Biochemist: The surface in question is a stretch of sheet, with neighbouring helices and a long loop, on the rRNA maturation RNase YbeY from Candidatus Roizmanbacteria.

The target is: MTMLKIYFTSDSRYKIDKKFVKKYLASCWQARNLPSGALSIAFVGSRKARVLAKQYLNDDVEHPILTFPYLSHVRAFPQEKEALQGEIVICYPQVSLYAADKNQEINKVISHFIDHSLTIMASQRQKG

The starting minibinder, 64 residues long, is: NLLLDAALVYFYSRGNERIEEAKRKGASPEELKKVIEEIEKHEKEFKKEYFEKLASGEITATAV

Predicted structure:
């Protein structure tokens, strides 16, 4: 059975159903047969999303999702069996805009964003 | 301050678990101090490795 430890970060202003996000993320991870380990998911605002896009993608776009698949293991300590497998950054303002535009619940939109991100995670690992 | 901050959440969580495990095993204040010092040493190595992998492309970004 795949074991995934999720490290959740968010701005305190955002009302996020943390239990839902963690449960959905773990389920999607297992369904895609991604390796056991740790995953970081963060919800950020528009400014930080743009800063990240400029720094890592060399554009000035407020991307709804930034996905950072790790192609090699990253461990806190050398003997740590729980390797960090990747990072997901979701722009919460973009979640809100999408939800309003499509008349969908926040949790539904977040689940769509997670699905897209994990598809990228799975695709990158297939190349490895 | 950026992506590294998220990776550091993972690192500090693992470090805190090492501190809590030492406490459960009855570590003295001096033993806890040594555990904390080792975590701080490994933090520097974690940051160095993180940036090296980012520069090499082993950590890469994809937008949706």
């Amino acid at each position: 059975m795949t074991m995934l430890k999720i490290y959740f970060t968010s701005d305190s202003r955002y009302k996020i159903d943390k239990k839902f996000v963690k449960k959905y993320l773990a389920s999607c991870w297992q369904a895609r047969n991604l390796p056991s380990g740790a995953l970081s998911i963060a919800f950020v605002g528009s400014r930080k999303a743009r800063v990240l896009a400029k720094q890592y993608l060399n554009d000035d776009v407020e991307h709804p999702i930034l996905t950072f698949p790790y192609l090699s293991h990253v461990r806190a300590f050398p003997q740590e069996k729980e390797a960090l497998q990747g990072e997901i950054v979701i722009c919460y303002p973009q979640v809100s805009l999408y939800a309003a535009d499509k008349n969908q619940e926040i949790n539904k939109v977040i689940s769509h964003f997670i699905d897209h991100s994990l598809t990228i995670m799975a695709s990158q690992r297939q190349k490895g | 301050n950026l992506l590294l901050d998220a990776a550091l959440v993972y690192f500090y969580s693992r470090g805190n678990e090492r501190i809590e495990e030492a406490k459960r095993k009855g570590a003295s204040p001096e033993e806890l101090k040594k555990v904390i010092e080792e975590i701080e040493k490994h933090e520097k190595e974690f940051k160095k490795e993180y940036f090296e992998k980012l520069a090499s492309g082993e950590i890469t970004a994809t937008a949706v």

Structural biologist: Every structure and binding outcome here is computed, and none comes from measurement.

Biochemist: What do the binder swaps L2F, in helix 1, and E49Y, in helix 2, do?

Structural biologist: They are predicted to make little difference, so the start remains the running best. It has no reliable placement to compare with, but here F2 lies against target A42, V44, K48 and L52, while Y49 meets target V74 and hydrogen-bonds to the H73 backbone.

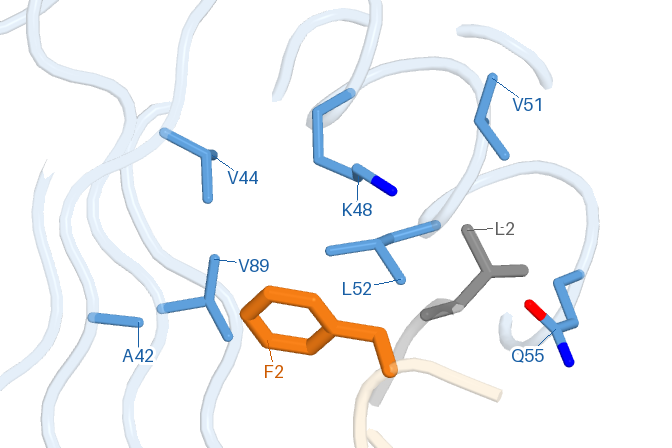
L2F near target A42, V44, K48 and L52, with the old side chain gray, the new orange and target residues blue. Each close-up shows one of several predicted models, with close polar atoms joined by dashes; the discussion ignores those that don't recur across predictions.

Biochemist: And Y10I, F11L and H42I, across both helices?

Structural biologist: This design comes out behind in the prediction. Rings give way to branched aliphatic side chains, but without a dependable pose, contacts cannot explain it.

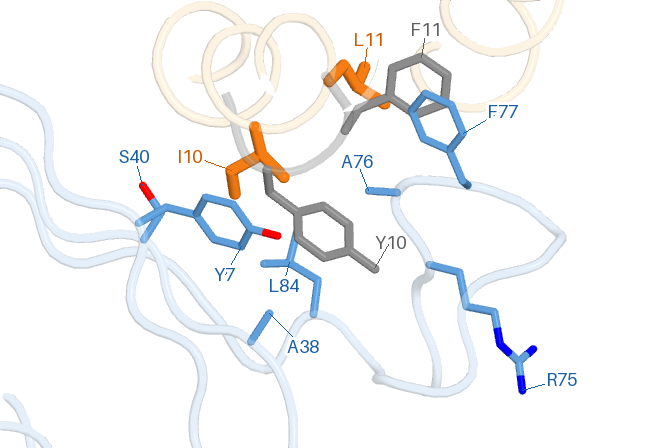
Y10I and F11L near target Y7, A76 and F77.

Biochemist: What about F46V in helix 2, with E58L, A61K and A63L in the tail loop?

Structural biologist: These are expected to hurt. The binder's position stays uncertain, and so does the reason.

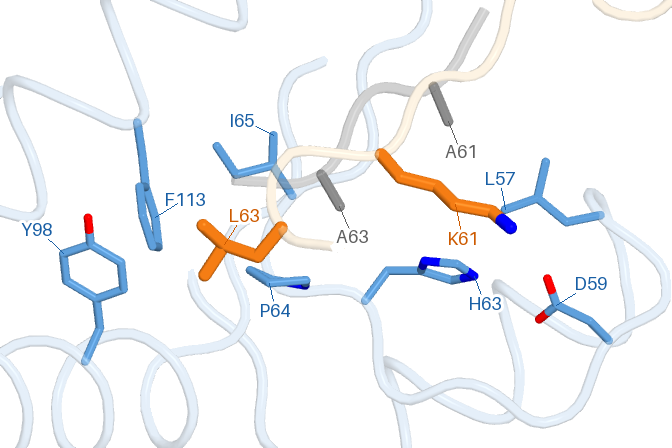
A61K and A63L near target L57, H63 and I65, with the old binder laid onto the new pose.

Biochemist: Y10G and R18E in helix 1, plus A61L?

Structural biologist: That design is less likely to bind, by the model. Glycine may loosen the helix, though there is no trustworthy interface to inspect.

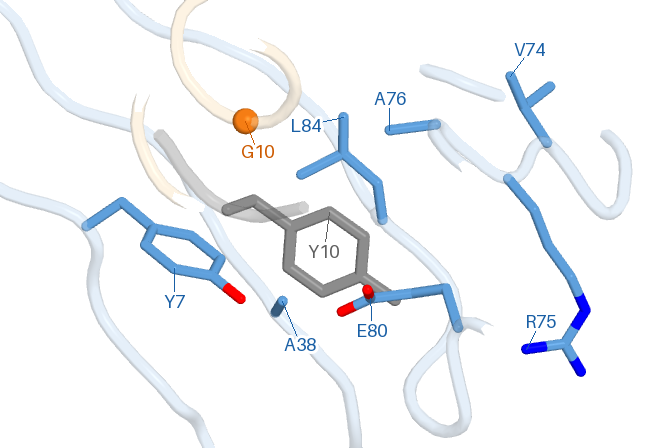
Y10G near target Y7, A38 and A76.

Biochemist: How about Y50I in helix 2 and T62S in the tail?

Structural biologist: The modelled interaction gets far stronger, making this the running best. A credible pose appears, with I50 against target Y70 and V74. S62 touches target I120 and forms a backbone-to-backbone hydrogen bond with T67. Compact isoleucine may suit that hydrophobic patch better than tyrosine, but neither swap is tested alone.

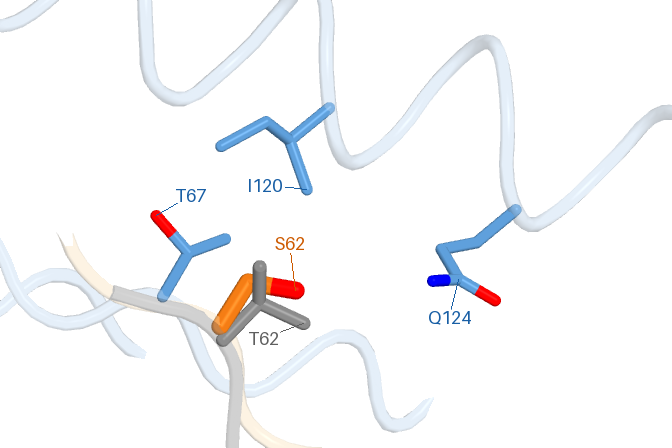
T62S near target T67, I120 and Q124.

Biochemist: From there, L3V and Y10F in helix 1, with S62F?

Structural biologist: They are predicted to be harmful. F10 keeps the tyrosine's packing but, lacking a hydroxyl, loses hydrogen bonds to the target backbone at A76 and E82, a plausible cost. V3 gives up target Q55 and only grazes Y56. F62 retains the backbone bond and adds target P69 and Q124.

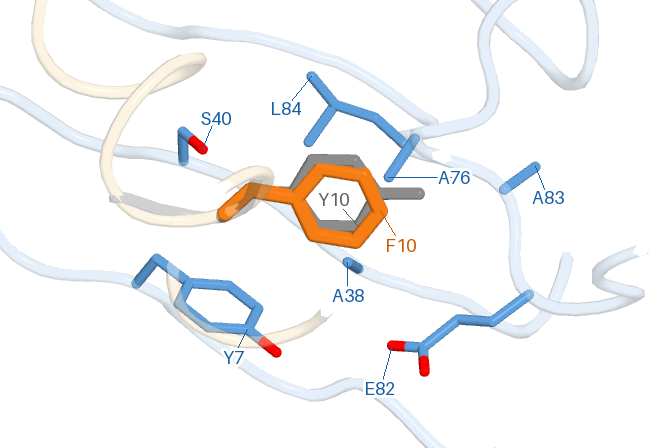
Y10F near target Y7, A76, E82 and L84.

Biochemist: What happens with R14V in helix 1, A61Q and S62V?

Structural biologist: The design falls far behind in the prediction and no longer docks convincingly. In the running best, R14 forms salt bridges with target E80 and E82, which valine cannot do. The tail swaps might also disturb contacts with target F68 and T67.

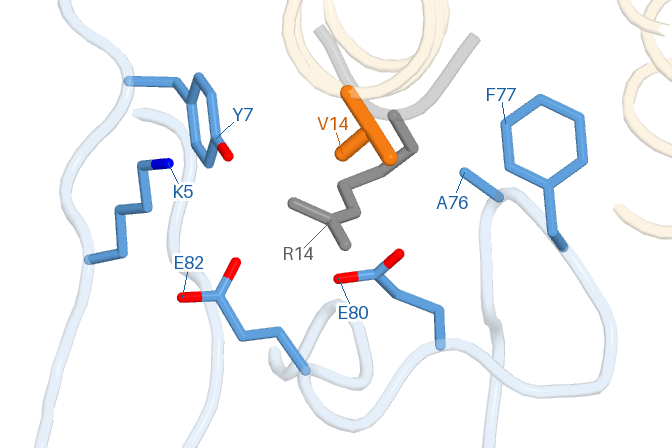
R14V near target F77, E80 and E82.

Biochemist: And F11W with F51M, one in each helix?

Structural biologist: Binding is much less likely, by the model, and the pose becomes unreliable. Beforehand, F11 rests on target A76 and F77, whereas F51 only brushes target Q55 and Y56. Tryptophan may be too bulky for that loop.

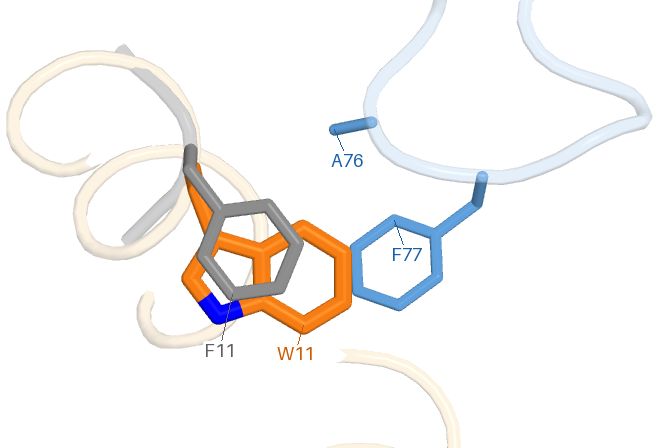
F11W near target A76 and F77.

Biochemist: L4D in helix 1, F46N, and I59F in the tail?

Structural biologist: The set is expected to hurt. D4 trades packing against target Y56, F68 and E87 for a salt bridge with K48. N46 replaces ring packing on target V74, R75 and A76 with hydrogen bonds to the loop's backbone. F59 keeps target Y70 but exchanges P69 and H73 for V74. The polar gains may not repay the lost hydrophobic burial.

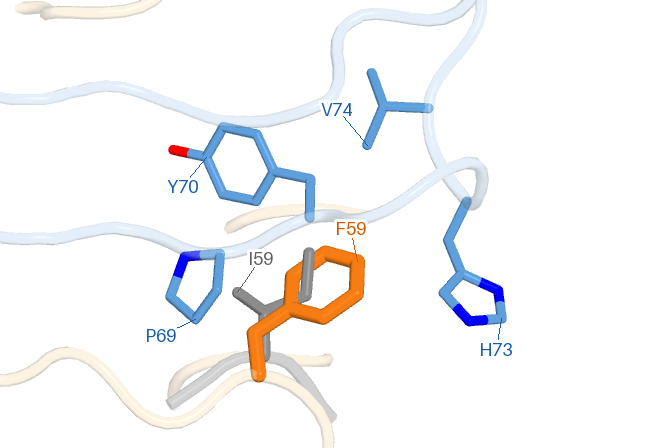
I59F near target P69, Y70, H73 and V74.

Biochemist: What of R14F, I50L and F51L?

Structural biologist: The modelled interaction gets much weaker. F14 still lies along the target loop, but without salt bridges. L50 keeps target Y70 while losing V74, and L51 makes no lasting contact. Lost charge pairing and looser packing could both contribute.

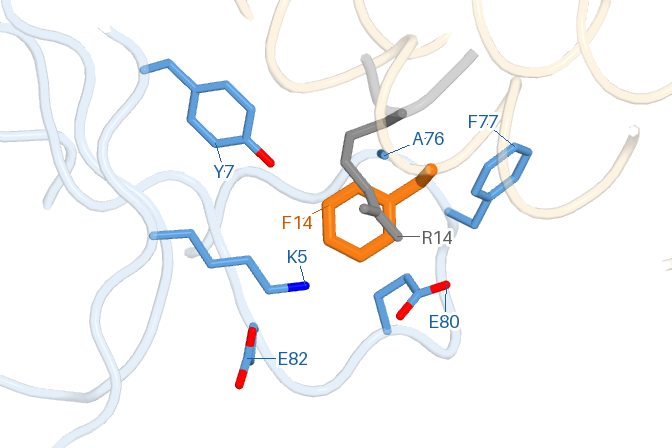
R14F near target A76, F77, E80 and E82.

Biochemist: D5E in helix 1, with R14S and H42A?

Structural biologist: These are predicted to be very harmful. E5 loses aspartate's salt bridge to target K48. S14 and A42 retain only target F77, giving up the E80 and E82 bridges and the P78 contact. Each loss could matter.

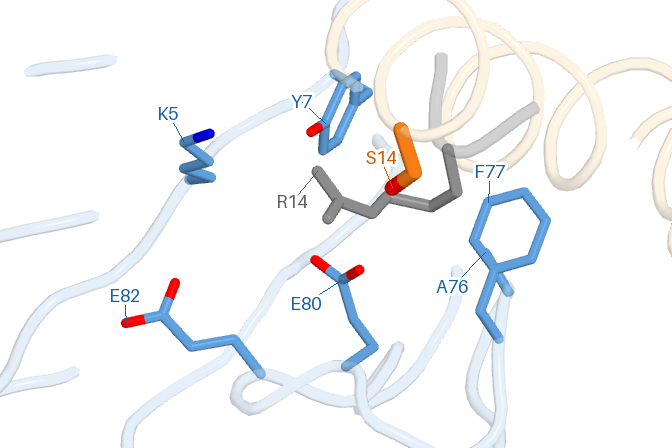
R14S near target F77, E80 and E82.

Biochemist: How do L3V, A7S, Y10R and G15N fare, all in helix 1?

Structural biologist: They come out far behind in the prediction, with no settled pose. Arginine probably replaces the Y10 ring poorly among target Y7, A38 and L84, though the swaps beside target Q55, E87 and F77 may share the blame.

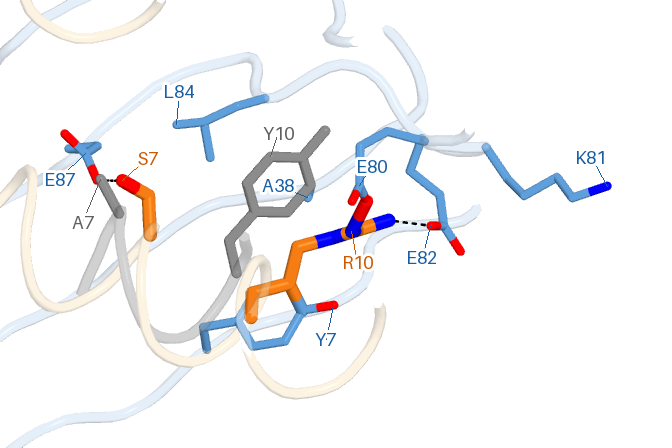
Y10R and A7S near target Y7, A38, L84 and E87.

Biochemist: And A7H, F51R and E58K?

Structural biologist: They are expected to hurt badly. Where A7 uses a backbone hydrogen bond to target E87, H7 bonds to target Y56 and E87. R51 and K58 only skim the surface. The binder shifts and its L4 loses its packing, perhaps because histidine needs more room.

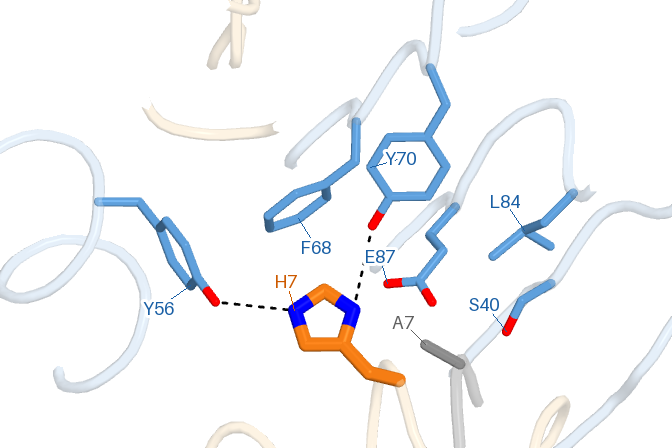
A7H near target Y56, F68 and E87.

Biochemist: What about R14K, F46M, I50L and E58R?

Structural biologist: This design is far less likely to bind, by the model. K14 preserves the salt bridges and L50 keeps isoleucine's partners, so those contacts alone seem insufficient. M46 scarcely reaches target V74, R75 and A76, which phenylalanine covers, and that may be costly. R58 makes only glancing contacts.

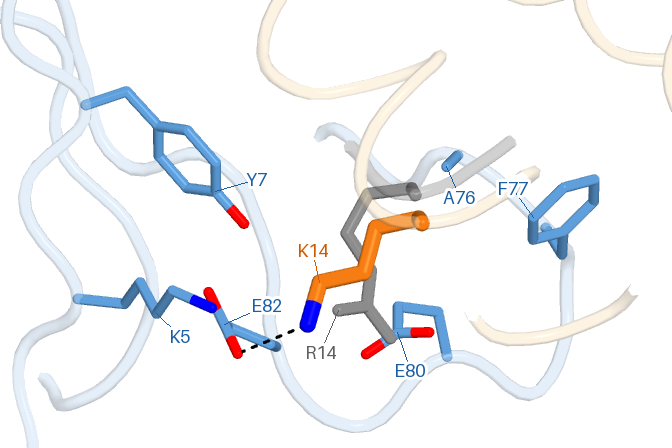
R14K near target F77, E80 and E82.

Biochemist: A6F and S13A in helix 1, with F51L and L54I in helix 2?

Structural biologist: The modelled interaction gets stronger, and this becomes the running best. A6 sits by target S40, whereas F6 spreads across target T9, A42, V44 and V89, a largely nonpolar patch suited to a ring. A13 keeps target Y7, I54 keeps target Y56 but loses F68, and L51 sits clear. Binder L2 gains target K48, V51 and L52. F6 is a plausible contributor, though it is never isolated.

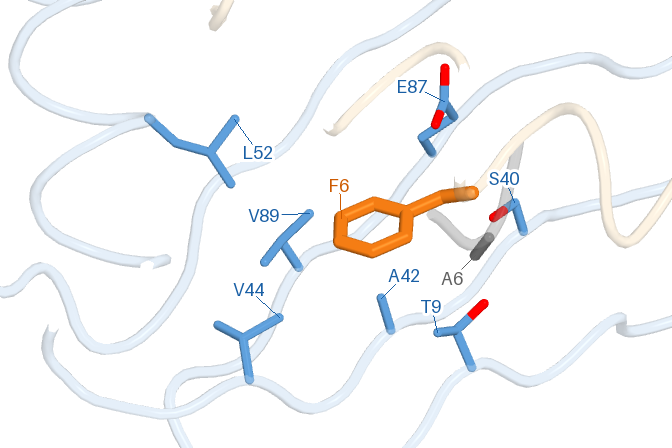
A6F near target T9, A42, V44 and V89.

Biochemist: On that design, L3F with E58K and T60V in the tail?

Structural biologist: The combination is predicted to be strongly harmful. F3 keeps target Y56, F68 and E87 but trades L52 for Y70. K58 loses glutamate's hydrogen bond to target S72, while K58 and V60 gain backbone bonds to target L71 and P69. These contacts don't readily explain so large a drop.

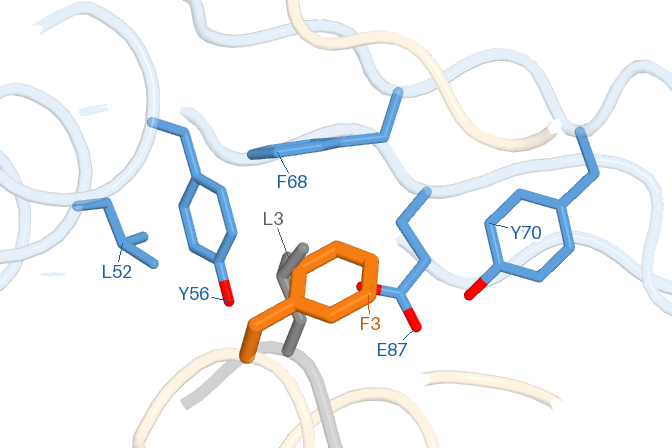
L3F near target L52, Y56, F68 and Y70.

Biochemist: And N16D in helix 1, with P29E and E38D in helix 2?

Structural biologist: They are expected to help, giving a new running best. None of these positions steadily touches the target before or after, so contacts offer no explanation. Added negative charge or altered helix stability might be involved.

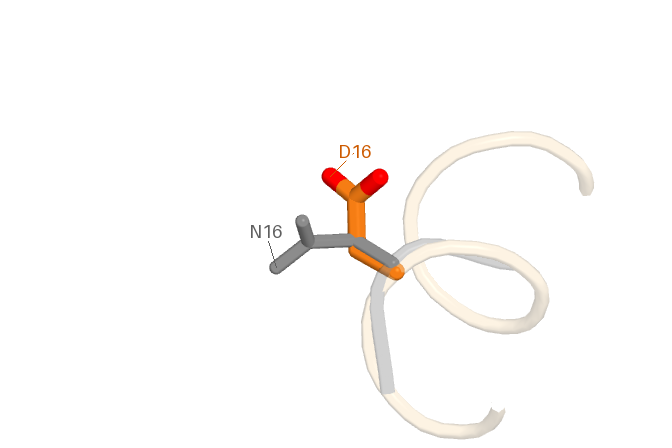
N16D, with no target residue close enough to be drawn.

Biochemist: Which design is best overall?

Structural biologist: That one, far ahead of the start in the prediction and with a confidently modelled interface. It carries A6F, S13A, N16D, P29E, E38D, Y50I, F51L, L54I and T62S.

Its sequence is: NLLLDFALVYFYARGDERIEEAKRKGASEEELKKVIEDIEKHEKEFKKEILEKIASGEITASAV

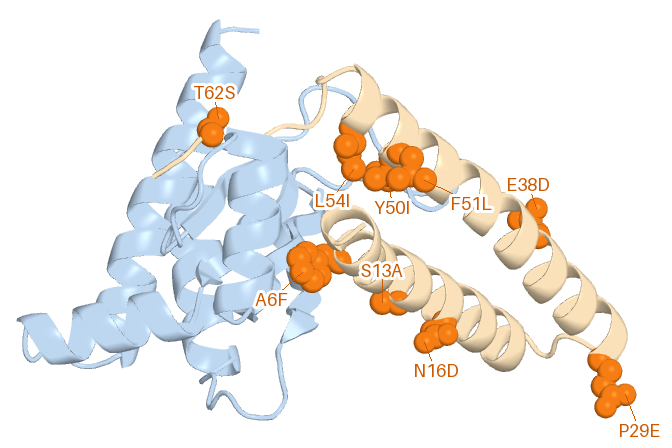
The final complex, with the target pale blue, the binder pale orange and side chains that differ from the start as orange spheres.

Biochemist: So what does this target want from a binder?

Structural biologist: The swaps come in groups, so individual preferences are inferences. In helix 1, the predictions favor leucines at 2 and 3 around target L52, phenylalanine at 6 over the sheet, and tyrosine at 10 for both ring and hydroxyl. Along the target's long loop, they favor binder F11, H42, F46 and I50 for packing, with R14 pairing with target E80. In the tail, they favor a small serine at 62, its backbone bonded to target T67.

They disfavor designs that exchange hydrophobic packing for polar contacts, replace binder Y10, R14 or F46, enlarge positions 3, 7 or 11, or put positive charge at 58.